Student: The target is a bacterial YdhG-like domain-containing protein.

Target sequence: MSDLKTQPTGASVDAFIDGLDSERRREESRRLVEILRDVTGEEPEMWGEKIVGFGRYHYRYASGHEGDWMRIGFAPSKRHLSLYCMGGAADAHADILGRLGPHRTGSGCVYVTRLDRVDEGVLRELFEANLARLAATYDD

Starting nanobody, numbered sequentially: QLQLVESGGGLVQAGGSLRLSCTASGSVRSEGWFRQGPGKEREFVAYITVDTGATYYADSVKGRFTISRDNAKNTLYLQMNSLKSEDTAVYYCAANRLNGKYRLVWGKGTRVTVSS

In silico complex, binder last:
Amino acid sequence: MSDLKTQPTGASVDAFIDGLDSERRREESRRLVEILRDVTGEEPEMWGEKIVGFGRYHYRYASGHEGDWMRIGFAPSKRHLSLYCMGGAADAHADILGRLGPHRTGSGCVYVTRLDRVDEGVLRELFEANLARLAATYDD
Amino acid sequence: QLQLVESGGGLVQAGGSLRLSCTASGSVRSEGWFRQGPGKEREFVAYITVDTGATYYADSVKGRFTISRDNAKNTLYLQMNSLKSEDTAVYYCAANRLNGKYRLVWGKGTRVTVSS
């Protein structure tokens, strides 16, 4: 097993969010939890030390490596909010991303600096598109 | 229980058009079209949210397919233009229920065959 795999921990999401130094990041994180709880119907859980995830799916790479990952989630930091909402299909999200507001993409994530500068309705579209693509691949 | 019934599939020549319909028996939060071609995995085609009307498309159909919804009839549509042989598939309507965990409910599918 690779020591680099991020795993669910059972740590308190509320404690993690309350422990963030930035009031803006605390507020943004609580808002993202509200949005993602609503969109997914799932309760949040911590993945590793810094990622708040919703739902799970099982992947298997061509190499034979396999494991579990969150269906969707986020990680706050001082520089940005990392949104885990691409499902490996960044090109399929291009139209939605074009309407989102300021962001960057990379490493399977969408990065936003400030939540209040993105269109929340478009953000919900992005989250729903990600969930729909995962369902097509991993759900019966 | 929510049920989805697709219609409108058939045989069409390449370059032609078809319009698929899907009627839902209950309230949905969002709906979409998926398809499965011969010997292929099921793939996403298009998606729409009921409350905003916002749409999203797979790159393979962008510019050729249009998803829409008549909310009064609780009916989802897929207008398919400029059809290609690679669009041959069984097309499934899928919907996320209004409440609860995200979970797609699937229709039985409608077959689209594009002949050259």

Tutor: All structures and binding outcomes here are computed, with no experiments behind them.

Student: The binder's Tyr102 lies against target Thr40, Leu131 and Ala132, with a backbone-to-backbone hydrogen bond to Thr40. Does Y102F hurt or help binding?

Tutor: It is predicted to help, and becomes the template for further edits. Phe102 keeps the same contacts, so this largely nonpolar patch may simply prefer a side chain without a hydroxyl.

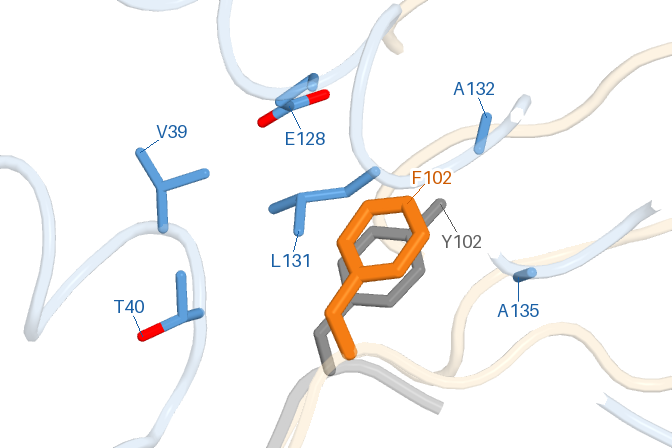
Y102F, with the old side chain gray, the new one orange, and target residues including Thr40, Leu131 and Ala132 blue. Dashes in these pictures mark polar contacts in a single prediction; the description keeps to bonds found in a majority of the models.

Student: Binder Gly100 only grazes target Thr40 and Gly41. Is G100S worse at binding than the template?

Tutor: Yes, it is predicted to be far worse, with no reliable binding pose. Glycine may allow a loop shape that other residues resist.

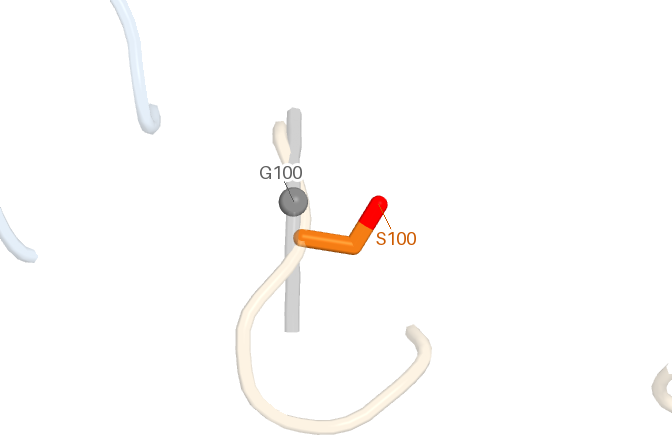
G100S, with no target residue near enough to draw.

Student: Binder Arg29 hydrogen-bonds to the backbone of target Asp38. Does R29N give better affinity?

Tutor: No, much poorer predicted affinity. Asn29 hardly reaches target Glu128, and binder Lys62 loses its salt bridge to target Asp95. This acidic neighbourhood probably suits a longer, positive side chain.

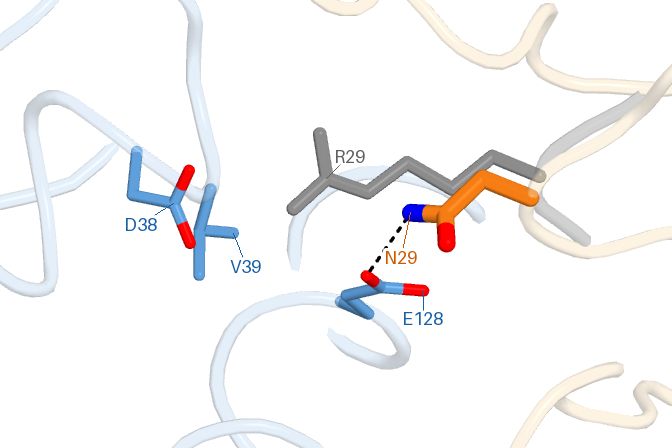
R29N beside target Asp38, Val39 and Glu128.

Student: Binder Phe102 bonds to target Thr40 through the backbone and rests against Thr40, Leu131 and Ala132. How would you characterise F102P?

Tutor: Very unfavourable: modelled binding suffers, and no convincing complex emerges. Proline lacks an amide hydrogen and constrains the backbone, which could disrupt that pairing.

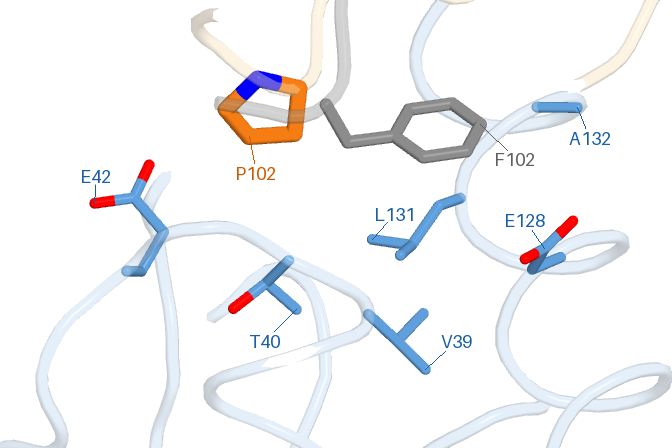
F102P laid onto the earlier design's pose, near target Thr40, Leu131 and Ala132.

Student: Binder Ser30 just brushes target Glu128. Would you estimate that S30H improves, impairs or maintains binding?

Tutor: It is expected to impair binding severely, leaving the binder's placement uncertain. So faint a contact explains little, though histidine may be too bulky here.

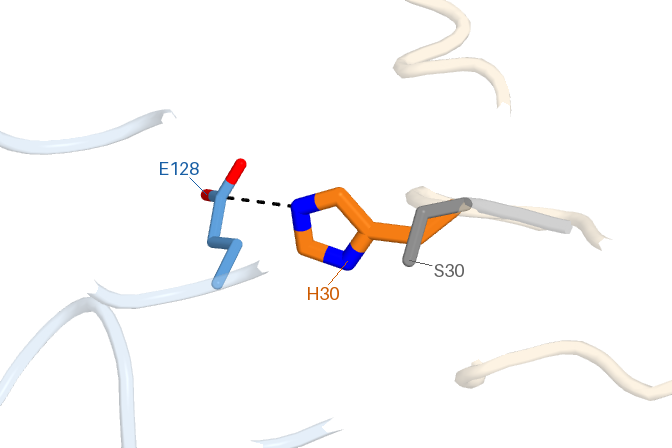
S30H beside target Glu128.

Student: Would F102M, replacing the binder's ring against target Thr40, Leu131 and Ala132, strengthen the grip?

Tutor: No, the predicted grip weakens greatly, and the design has no dependable pose. Methionine is nonpolar too, so hydrophobicity alone seems insufficient; its flexibility may count against it.

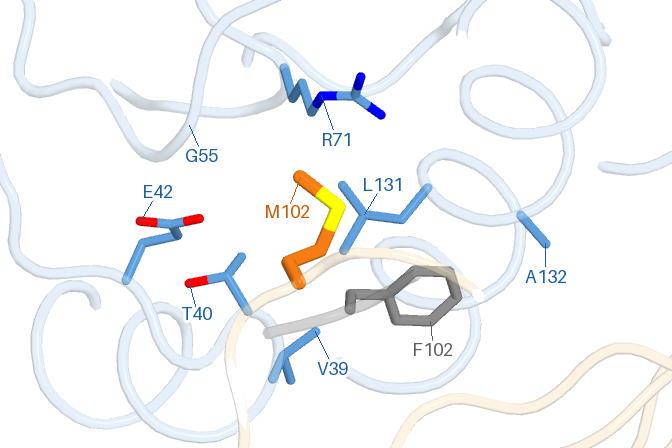
F102M among target Thr40, Arg71, Leu131 and Ala132.

Student: Back at binder Gly100, on the fringe of target Thr40 and Gly41, does G100Y hurt or help?

Tutor: It hurts predicted binding, though less than serine does. Tyr100 only skims target Thr40. Since small and large replacements both lose, glycine's backbone freedom is a likelier explanation than size.

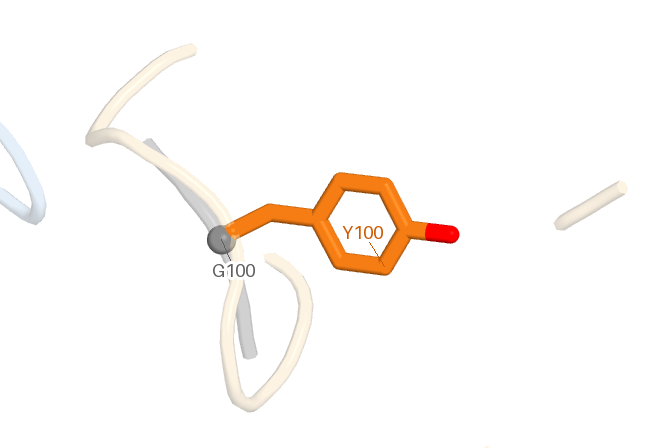
G100Y, with no target residue within drawing range.

Student: Binder Lys101 leans on target Glu42 and forms a salt bridge with it. Is K101L worse than the template?

Tutor: Yes, far worse in the prediction, which cannot place the binder with confidence. Leucine cannot pair with that charge, and a greasy group probably sits poorly beside it.

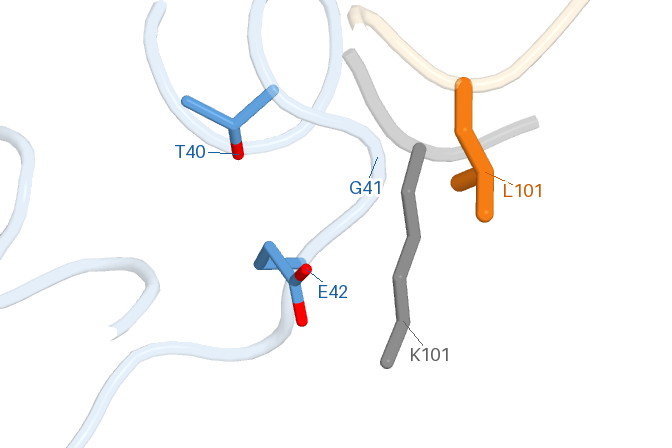
K101L beside target Thr40, Gly41 and Glu42.

Student: Binder Asn96 has no consistent contact with the target. Does N96R give better affinity?

Tutor: Yes, better predicted affinity, so it joins Y102F in the template. Arg96 hydrogen-bonds to the backbone of target Val39 and forms a salt bridge with Glu128, suggesting that reach and charge pay off. Elsewhere, binder Arg29 settles against target Asp38 and binder Arg42 bonds to the backbones of target Ala136 and Asp139, while binder Trp106 leaves Ala136.

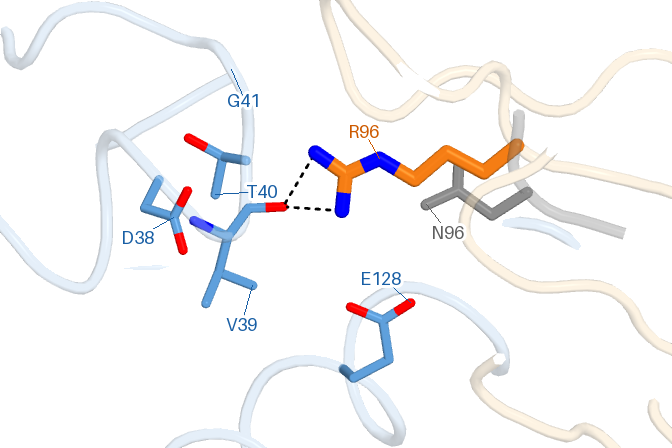
N96R near target Val39, Thr40 and Glu128.

Student: What is the effect of F102R, at the binder position facing target Thr40, Leu131 and Ala132?

Tutor: Strongly unfavourable: computed binding suffers, with no trustworthy pose. Burying a positive charge against nonpolar residues, near target Arg71, is probably costly.

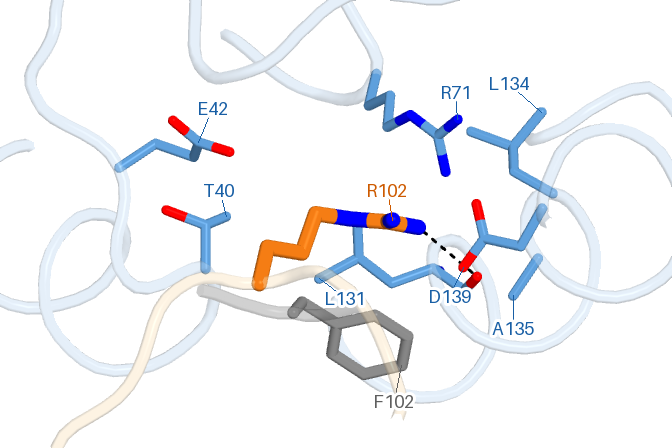
F102R among target Thr40, Glu42, Arg71 and Leu131.

Student: Binder Arg29 now lies against target Asp38, bonding to its backbone and pairing with its charge, although the target's positive Arg124 is close. Does R29M improve, impair or maintain binding?

Tutor: It is expected to impair it badly. Met29 finds no lasting contact. Binder Thr49 and Arg96 lose their contacts with target Glu128, though Arg96 gains a bond to Asp38's backbone. With asparagine also losing, arginine's charged, hydrogen-bonding tip seems important.

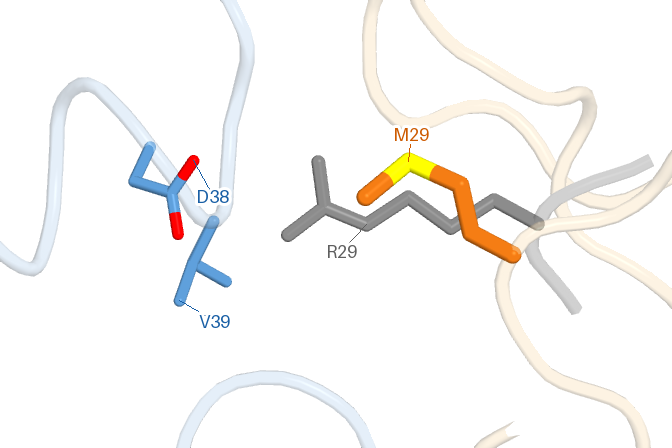
R29M beside target Asp38 and Val39.

Student: Binder Tyr47 rests on target Glu128 and Ala132. Would Y47K strengthen the grip?

Tutor: No, the modelled grip is far weaker, and no clear docking arrangement appears. Despite the nearby glutamate, lysine probably cannot replace a broad ring against this helix.

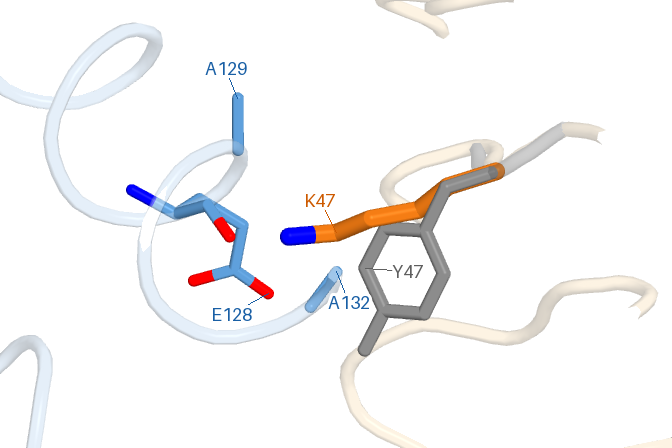
Y47K laid onto the earlier design's pose, with target Glu128, Ala129 and Ala132.

Student: Binder Phe102 still contacts target Thr40, Leu131 and Ala132. Does F102I hurt or help?

Tutor: It helps predicted binding and enters the template. Ile102 keeps the Thr40 backbone bond and its packing with Thr40 and Leu131, trades Ala132 for target Glu42 and Arg71, and hydrogen-bonds to Glu42 through its own backbone. A compact, branched shape may fit better than a ring or flexible methionine. Binder Arg29 and Arg103 gain salt bridges to target Glu128 and Asp140, respectively, although Arg103 nears the like-charged Arg71 and binder Lys101 loses its bridge to Glu42.

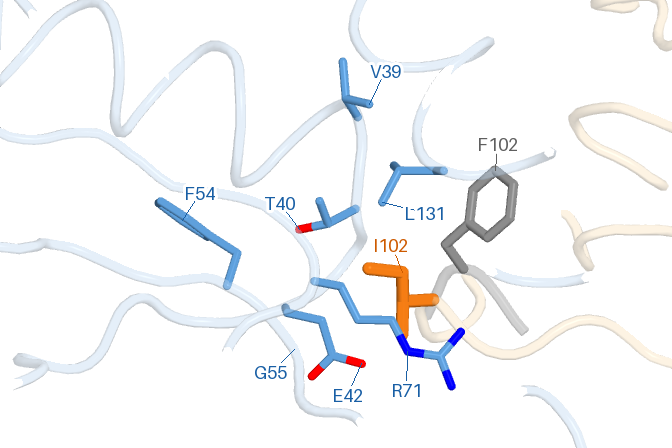
F102I among target Thr40, Glu42, Arg71 and Leu131.

Student: Binder Arg96 now touches target Thr40 and bonds to Val39's backbone. Is R96K worse than the template?

Tutor: No, it is predicted to be about equivalent, and the template keeps arginine. Lys96 retains the Val39 bond and forms a salt bridge with target Glu128, so either long, positive residue appears to serve.

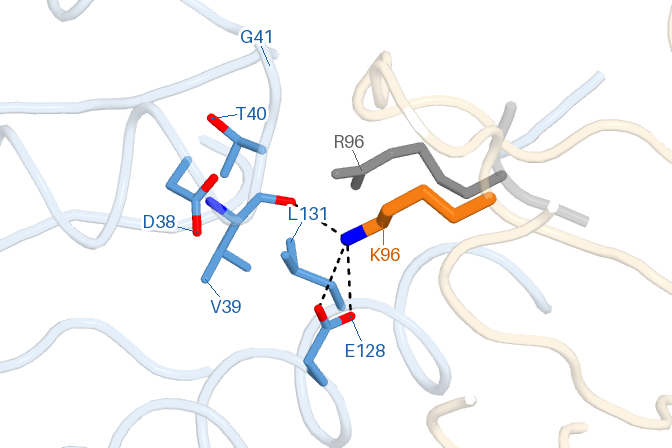
R96K near target Val39, Thr40 and Glu128.

Student: Binder Tyr56 sits against target Ala129. Does Y56F give better affinity?

Tutor: No, predicted affinity is about equal, so tyrosine stays. Phe56 touches target Ile96, Glu125, Glu128 and Ala129, but the wider contact brings no clear gain. The hydroxyl seems dispensable.

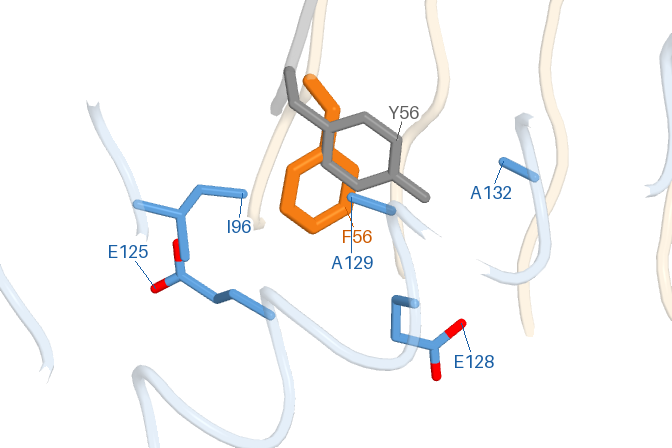
Y56F among target Ile96, Glu125, Glu128 and Ala129.

Student: Binder Lys101 still leans on target Glu42. How would you characterise K101N?

Tutor: Neutral: computed binding is essentially unaltered, and lysine stays. Asn101 only brushes target Thr40, Gly41 and Glu42. This template already lacks the salt bridge, so there may be less to lose than with K101L, or a polar replacement may be easier to accommodate. Binder Arg103 also gains a bridge to target Asp139.

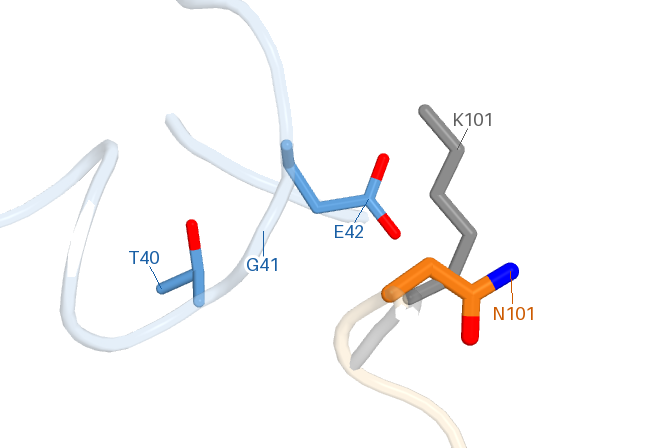
K101N beside target Thr40, Gly41 and Glu42.

Student: Binder Tyr47 now rests on target Ala132. Does Y47A improve, impair or maintain binding?

Tutor: It is expected to impair binding greatly. Ala47 makes no stable contact, binder Thr49 leaves target Glu128, and binder Lys101 leaves target Glu42. Binder Phe34 picks up Ala132, apparently without making up for the missing ring.

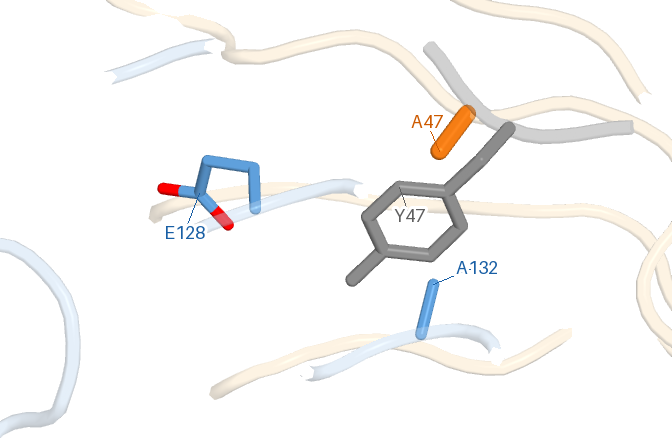
Y47A beside target Glu128 and Ala132.

Student: Which design is best overall?

Tutor: The one carrying N96R and Y102I, the latter reached through phenylalanine. Its predicted binding is far better than the starting design's, and its interface is modelled with confidence.

Final sequence: QLQLVESGGGLVQAGGSLRLSCTASGSVRSEGWFRQGPGKEREFVAYITVDTGATYYADSVKGRFTISRDNAKNTLYLQMNSLKSEDTAVYYCAARRLNGKIRLVWGKGTRVTVSS

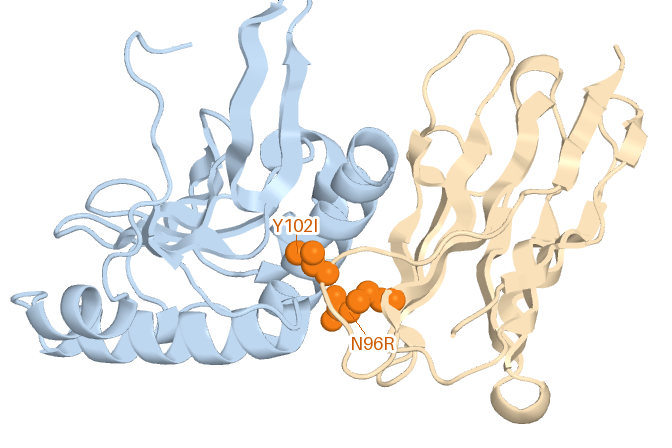
The final complex, with the target pale blue, the binder pale orange, and the changed side chains, Arg96 and Ile102, as orange spheres.

Student: What does this target want from a binder?

Tutor: The predictions favour long, positive side chains facing target Asp38, Val39 and Glu128: arginine at binder position 29, and arginine or lysine at 96. At binder position 102 they favour isoleucine, then phenylalanine, nestled against target Thr40 and Leu131 with the backbone paired to Thr40. They also favour keeping binder Tyr47 against the target helix at Ala132. Binder Arg42, Arg103, Leu104 and Trp106 engage the target's C-terminal end, though no edit tests them.

Within the binder, position 56 tolerates phenylalanine, and 101 tolerates asparagine in the final template. The predictions argue against replacing Gly100, and against asparagine or methionine at 29, histidine at 30, lysine or alanine at 47, leucine at 101, and proline, methionine or arginine at 102.